The binder covered an arginine-rich face of a DUF3024 domain-containing protein from Amycolatopsis, a surface made of strands and loops and bordered by the N-terminus and part of a helix. All structures and binding outcomes described here were computed, and none was measured.

Target sequence: MSPIPELQQRQIDRWCERRVPAGQRGEYSVMSRWRGRIVTLVERRAAWASGGAAERPFAQLRYGLDEMWSLYYLADAGRWRPYPRSVPEISPVPLLDDLDRGAETGYFFQWLSPC

Starting design, an 81-residue helical minibinder: MPRISREELRRIFNDYDLRRPAGLREARRELRAAARASGSDEAVRELFVDVYAELFEEDGGGDDPDFVRDAARSWYAELLA

Folding the sequences together gives this model.
């Protein structure tokens, strides 16, 4: 049994599913990787010629003991840090919206990068 | 010494759907069996925590080790509740 409300888990998963253009399924995906209260959002690309898939974590959502969600980005030191243009929220939806608005800010990896 | 391997624990984390009842039941069964075979719930819990921390670092890391280990212990308790 997860401490995270089922609706909120589905909201994050559906957001990931909607980030893949229909013509690119099989070559590119956005996935959620769940470790208890911490969910890492990962873009994944099928690798050509190399025989492997590349994964790049681009964001992390954390569900605290206070039942608040926080959004993290991967900073230059290789450390997750709170995204400065976001605040803790009772729902993941405003933070997922912050991700959509933040795609061009340089804090997160691009959704459809070929490398 | 816990009678469950790091590799088996990584499979539980990565391959079981722990957000679904069937995945939860299977994970509980394996963790309880390991605790019984090891003679120590604490030994299995601490290996679980170690493997969780390893996976956290593979996922990007970048947080206080105490926070990570506390999150792992909380999750272990929830899985077995």

In the starting model, binder N14, Y52, D59 and W75 gathered around target R35, while binder F56 and F67 rested on target I38. Binder R19 and L24 reached the target's N-terminal region, and the loop between binder helices 3 and 4 met target R62 and W80. Every mutation below was in the binder, and each trial was built on and compared with the best design so far.

Trial 1 made W75S in helix 4, where the tryptophan had lain against target R35 and G36. Predicted binding was about the same, and the starting design was retained. The serine only grazed target G36 and R37, and the salt bridge from binder D63 to target R62 disappeared. The large ring therefore seemed dispensable in this design, at least when a small, neutral residue took its place.

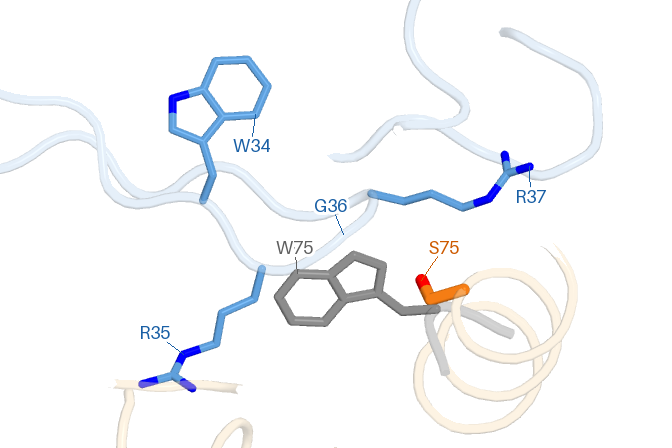
W75S near target W34, R35, G36 and R37, with the old side chain in gray, the new one in orange and target residues in blue. Here and below, any dashes link polar atoms that lie close in one sampled model; only those that persist from model to model count as bonds in the text.

Trial 2 introduced D59I in helix 3, replacing an aspartate that formed salt bridges with target R33 and R35. The variant was far less likely to bind, by the model, and was discarded. It could not be placed reliably on the target. Isoleucine has no charge to offer neighboring arginines, so the loss of ion pairing was the probable cause.

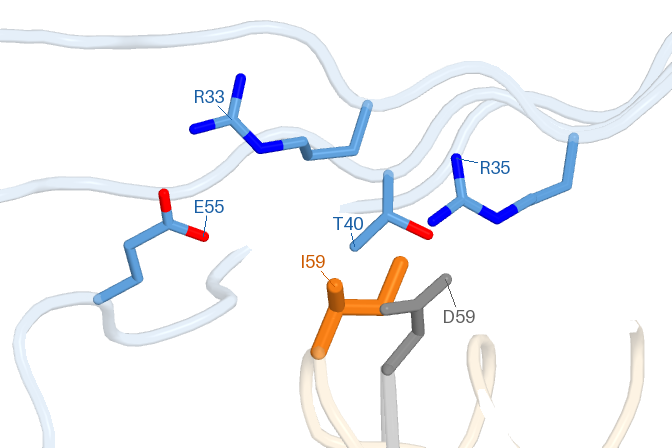
D59I with target R33, R35, T40 and E55.

In trial 3, E78Q altered a helix 4 glutamate that only brushed target M1. The modelled interaction was essentially unchanged, and the mutation was not kept. The glutamine rested on target P3. Binder G60 gained a backbone hydrogen bond with target W80, and binder D63 switched its salt bridge from target R62 to R81. With no steady ionic partner in this pose, the charge at position 78 apparently mattered little.

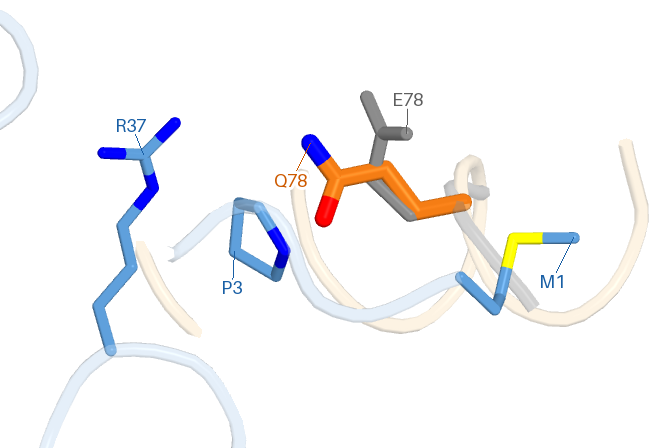
E78Q with target M1, P3 and R37.

Trial 4 placed R28W in helix 2, at an arginine with no consistent target contact. The mutation was expected neither to help nor to hurt, and was left behind. The tryptophan also made no lasting contact, suggesting that this position lay outside the interface.

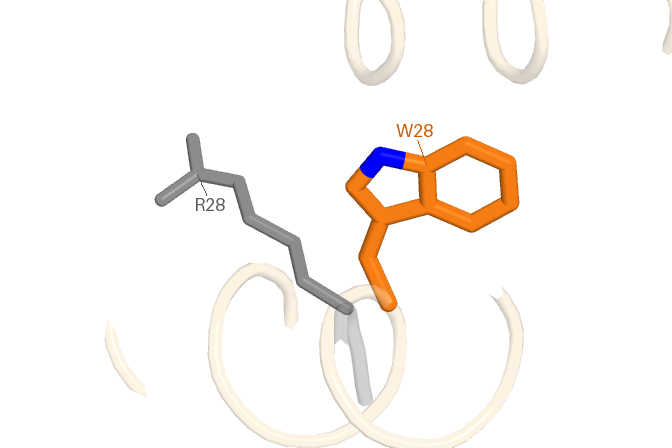
R28W, with the old binder laid onto the new pose and no target residue near enough to draw.

Trial 5 changed the same unengaged arginine with R28I. Predicted binding stayed level, so the starting design remained the best design so far. The isoleucine found no steady partner either. Elsewhere, binder Y16 lay against target R33 and hydrogen-bonded to target R33 and E55, but these additions brought no evident benefit.

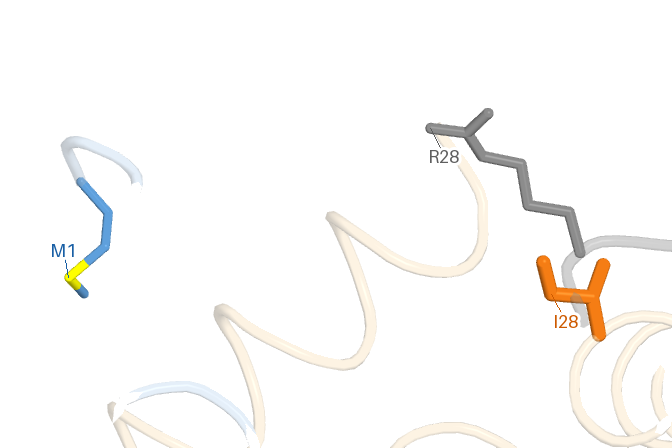
R28I with target M1.

Trial 6 made F56W in helix 3, where the phenylalanine had packed against target I38. The modelled interaction got stronger, and this variant became the best design so far. The tryptophan kept the contact with I38 and also reached target Q60, R62 and W80, although binder Y52 lost its hydrogen bond to the backbone of target R35. The broader ring probably covered more of this patch, where long polar side chains offer packing surface alongside the hydrophobic ones.

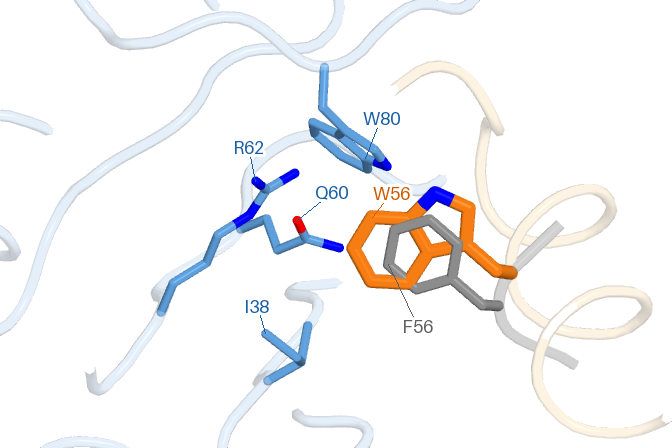
F56W with target I38, Q60, R62 and W80.

In trial 7, R19G removed a loop side chain that lay against target Q9 and W34 and formed a salt bridge with target D13. The result was expected to be a weaker binder and was not carried forward. Glycine scarcely reached Q9 and W34, and the binder D63 salt bridge to target R62 was also lost. New hydrogen bonds from binder Y52 and D59, and a salt bridge from binder E57 to target R79, did not compensate. Arginine likely suited this site because it combines a long packing surface with a charge opposite to that of D13.

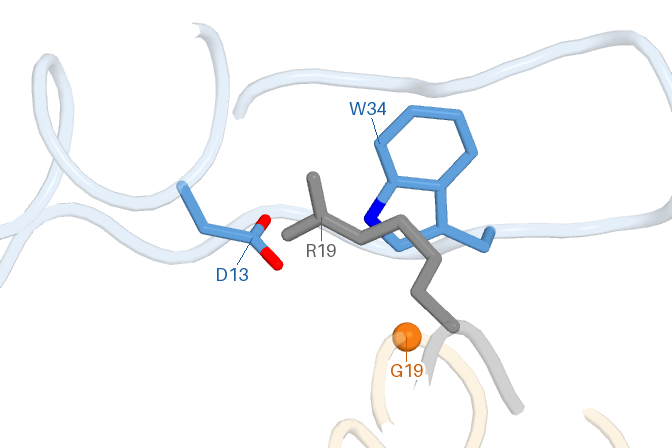
R19G with target D13 and W34, the old binder laid onto the new pose.

Trial 8 combined R19Q+E78S. Binder R19 had contacted target Q9, W34 and D13, while E78 by now rested on target P3 and formed a salt bridge with target R37. Together the mutations were expected to hurt greatly, and both were dropped. The model found no dependable pose. Removing ion pairs at two separate sites was a plausible cause, although the share of each mutation was unknown.

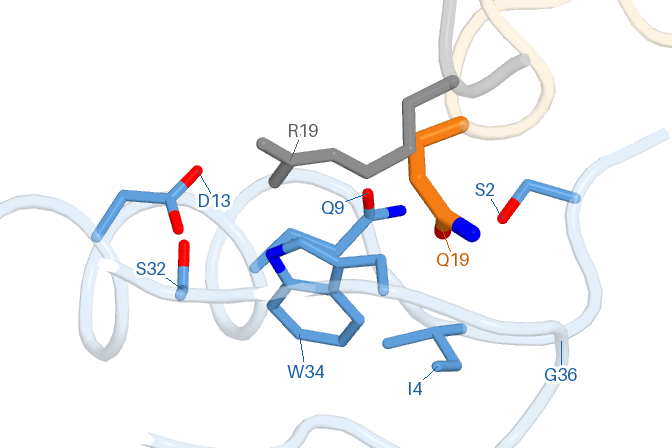
R19Q with target S2, I4, Q9, D13, S32, W34 and G36.

Trial 9 paired L55E+W75L, changing a helix 3 leucine that lay on target R35 and the tryptophan that covered target R35 and G36. Binding became much less likely, by the model, and the pair was rejected. No well-defined complex emerged. Thinning the nonpolar cover on R35 at two positions may have been too much, but the earlier tolerance of W75S argued against blaming the loss of the ring alone.

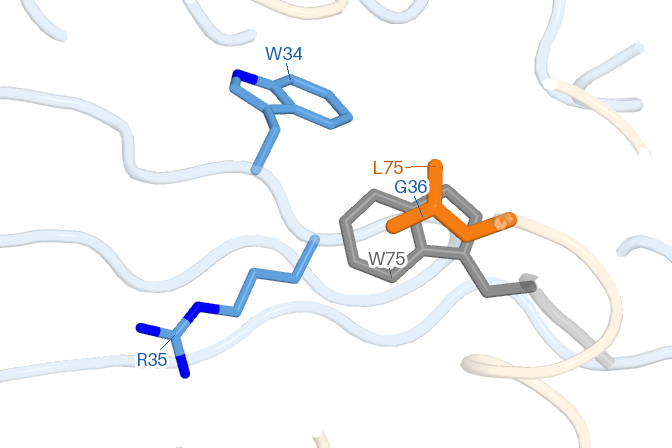
W75L with target W34, R35 and G36.

Trial 10 made F67I in helix 4, where the phenylalanine sat against target I38 and R62. This was expected to be a much weaker binder, and the F56W design stayed in place. The variant's position on the target was uncertain. Isoleucine is hydrophobic too, but its shorter, branched shape probably could not span the surface that the flat ring had covered.

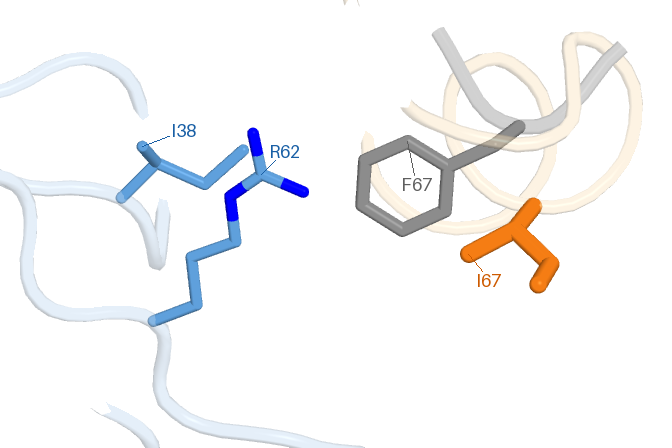
F67I with target I38 and R62.

In trial 11, S74Q lengthened a helix 4 side chain that had no regular contact with the target. The mutation was expected to help, and it joined F56W in the best design so far. The glutamine lightly touched target R37 and L65, and binder E78 now packed against R37 as well. The longer side chain may have steadied this edge of the interface, though such light contacts explained the gain only in part.

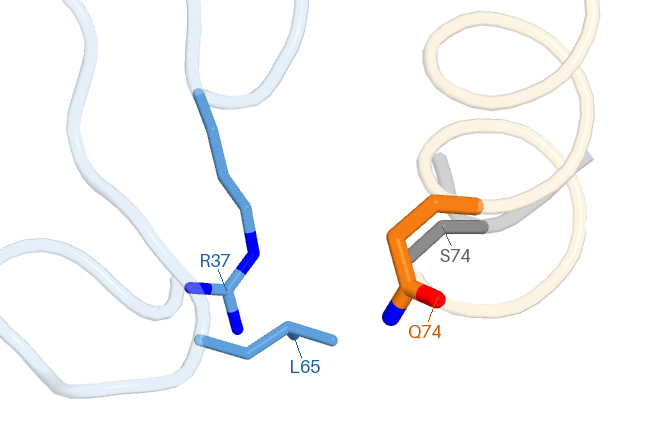
S74Q with target R37 and L65.

Trial 12 introduced L55Q+F67W, at the leucine on target R35 and the phenylalanine on target I38 and R62. The modelled interaction weakened, and neither mutation was kept. Both new residues retained their predecessors' partners, while binder E78 stopped packing against target R37. Greater polarity at position 55 or excess bulk at 67 could have been responsible, but the contacts did not settle the matter.

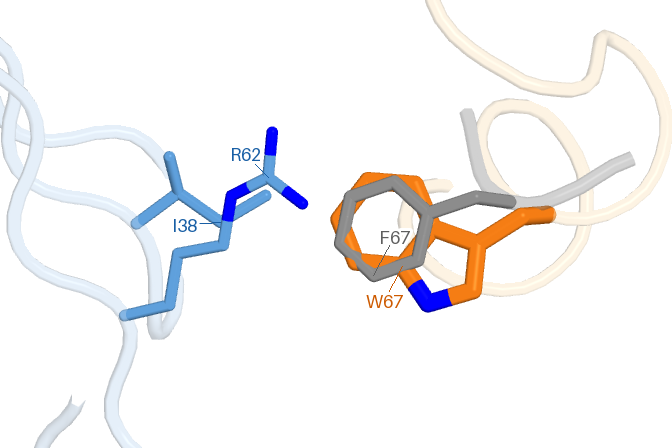
F67W with target I38 and R62.

Trial 13 applied F67I to the design containing Q74, again replacing the ring that met target I38 and R62. The mutation was expected to hurt, though less severely than in trial 10, and was set aside. This time a pose was obtained, in which the isoleucine had lost I38 and only skimmed R62. That supported the inference that the position needed the reach of phenylalanine.

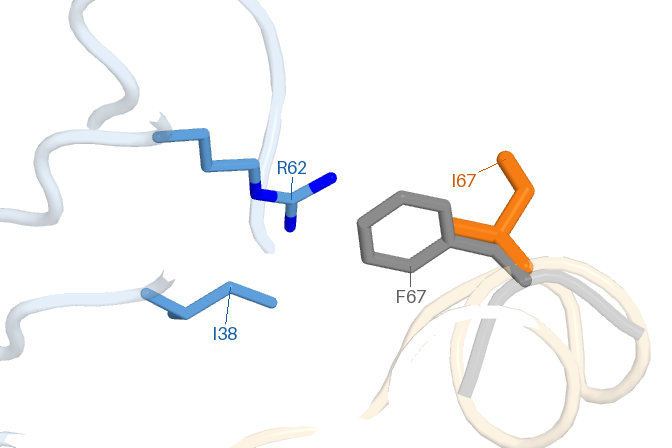
F67I in the Q74 design, with target I38 and R62.

Trial 14 made W75E, exchanging the tryptophan over target R35 and G36 for an acid. The variant was far less likely to bind, by the model, and was abandoned. It adopted no reliable pose despite the arginines nearby. Since serine had been tolerated in the starting design, the likelier problem was the cost of partly burying a charge near the target backbone, although the differing backgrounds left this uncertain.

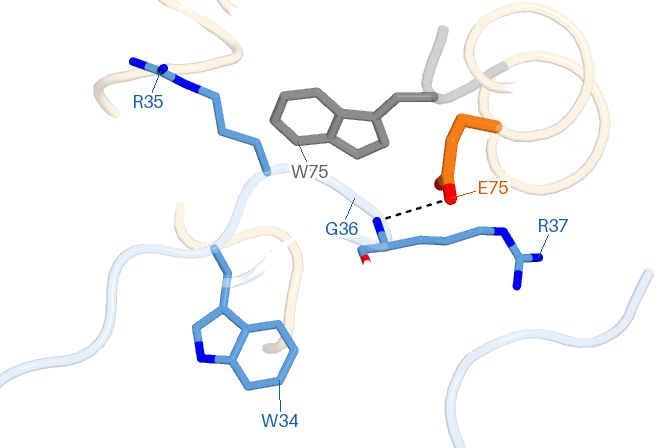
W75E with target W34, R35, G36 and R37.

In trial 15, E78Q was applied to a glutamate that now both packed against target R37 and formed a salt bridge with it. The modelled interaction got much weaker, so E78 was retained. The glutamine left R37 and made only glancing contact with target M1 and P3. Binder L24 came off target M1 and binder W56 off target W80, although binder Y52 regained its hydrogen bond to the target R35 backbone. The contrast with trial 3 suggested that the charge became important once it had a partner.

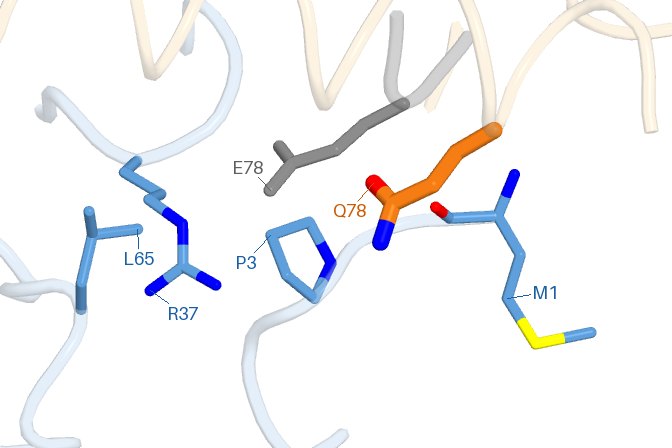
E78Q with target M1, P3, R37 and L65.

Trial 16 made G60M+D63E in the loop between helices 3 and 4. The glycine had been in marginal contact with target P57, L74 and G78, and the aspartate with target R79. A far weaker binder was expected, and the pair was not adopted. The model could not settle on a complex. Methionine may have crowded the target or restricted a turn that relied on glycine, but its effect could not be separated from that of the longer acid.

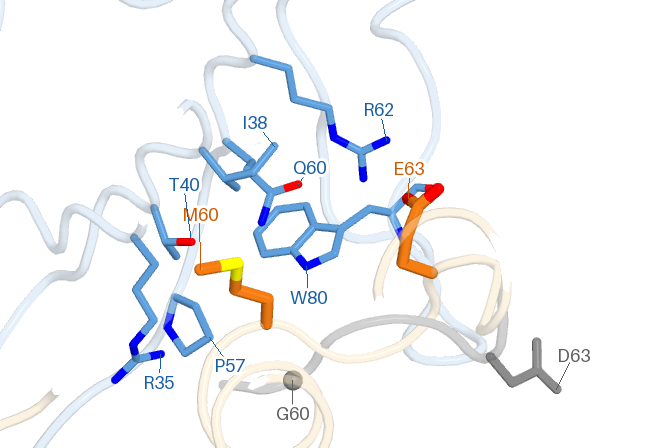
G60M+D63E, laid onto the earlier design's pose, with target R35, I38, T40, P57, Q60, R62 and W80.

Trial 17 combined W56Y+D59E in helix 3. The tryptophan had been resting on target I38, Q60 and W80, and the aspartate had formed salt bridges with target R33 and R35. The modelled interaction strengthened, and both mutations were carried forward. The tyrosine traded that packing for a hydrogen bond to Q60, while the glutamate kept the salt bridges and also lay along R33.

Elsewhere, the binder F13 backbone and binder Y52 gained hydrogen bonds to target R35, and the binder G61 backbone gained one to target W80. Binder L55 came off R35, and binder G62 lost a backbone bond to target G78. The longer acid and slimmer ring may have let the helix seat more favorably, but neither mutation was tested alone.

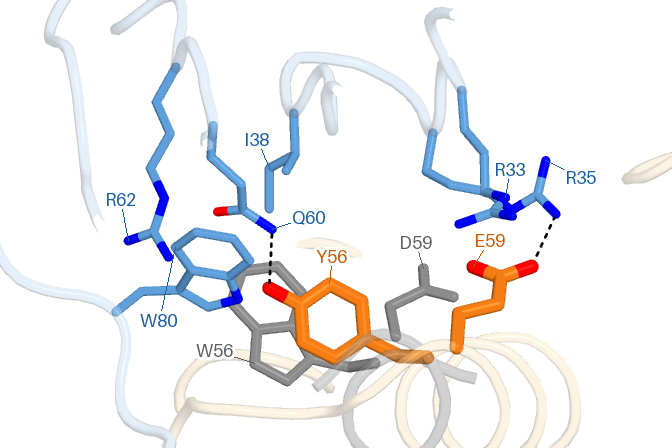
W56Y+D59E with target R33, R35, I38, Q60, R62 and W80.

The design from trial 17 was the best overall. It differed from the start by F56Y+D59E+S74Q, had a confidently modelled interface, and was expected to be a much stronger binder.

Final design: MPRISREELRRIFNDYDLRRPAGLREARRELRAAARASGSDEAVRELFVDVYAELYEEEGGGDDPDFVRDAARQWYAELLA

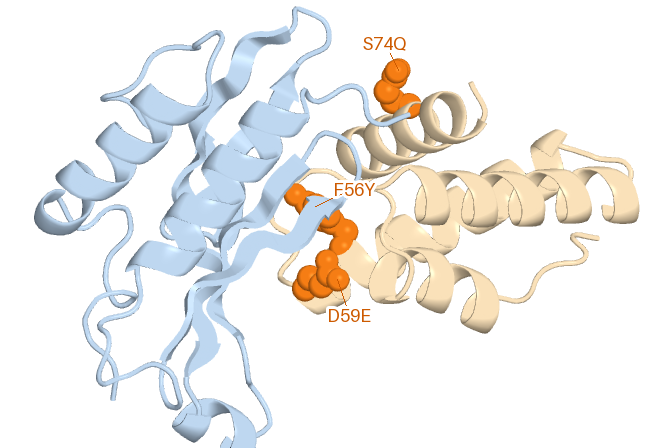
The final complex, with the target in pale blue, the binder in pale orange and the side chains that differ from the start as orange spheres.

The predictions favored a binder that met this target's arginines with well-placed acids and aromatic rings. Target R35 was central, held by hydrogen bonds from binder N14, Y52 and the F13 backbone, and covered by Y52 and W75. The model preferred an acid at binder position 59 for target R33 and R35, a glutamate at 78 for target R37, and an arginine at 19 for target D13 and W34. It favored phenylalanine at 67 over target I38 and R62, and glutamine at 74 beside target L65. At 56, near target Q60, it favored tryptophan, or tyrosine when accompanied by E59. The glycine-rich binder loop supplied backbone hydrogen bonds to target W80, and binder D63 and D64 paired with target R62 and R79.

The changes to avoid, by the model, were removing an engaged charge at binder position 19, 59 or 78, placing isoleucine at 67, and putting glutamate at 75. Polar residues at 55 and enlargement of the loop residues 60 and 63 were also disfavored, though only in paired mutations. Substitutions at 28, which made no steady contact with the target, offered no predicted gain.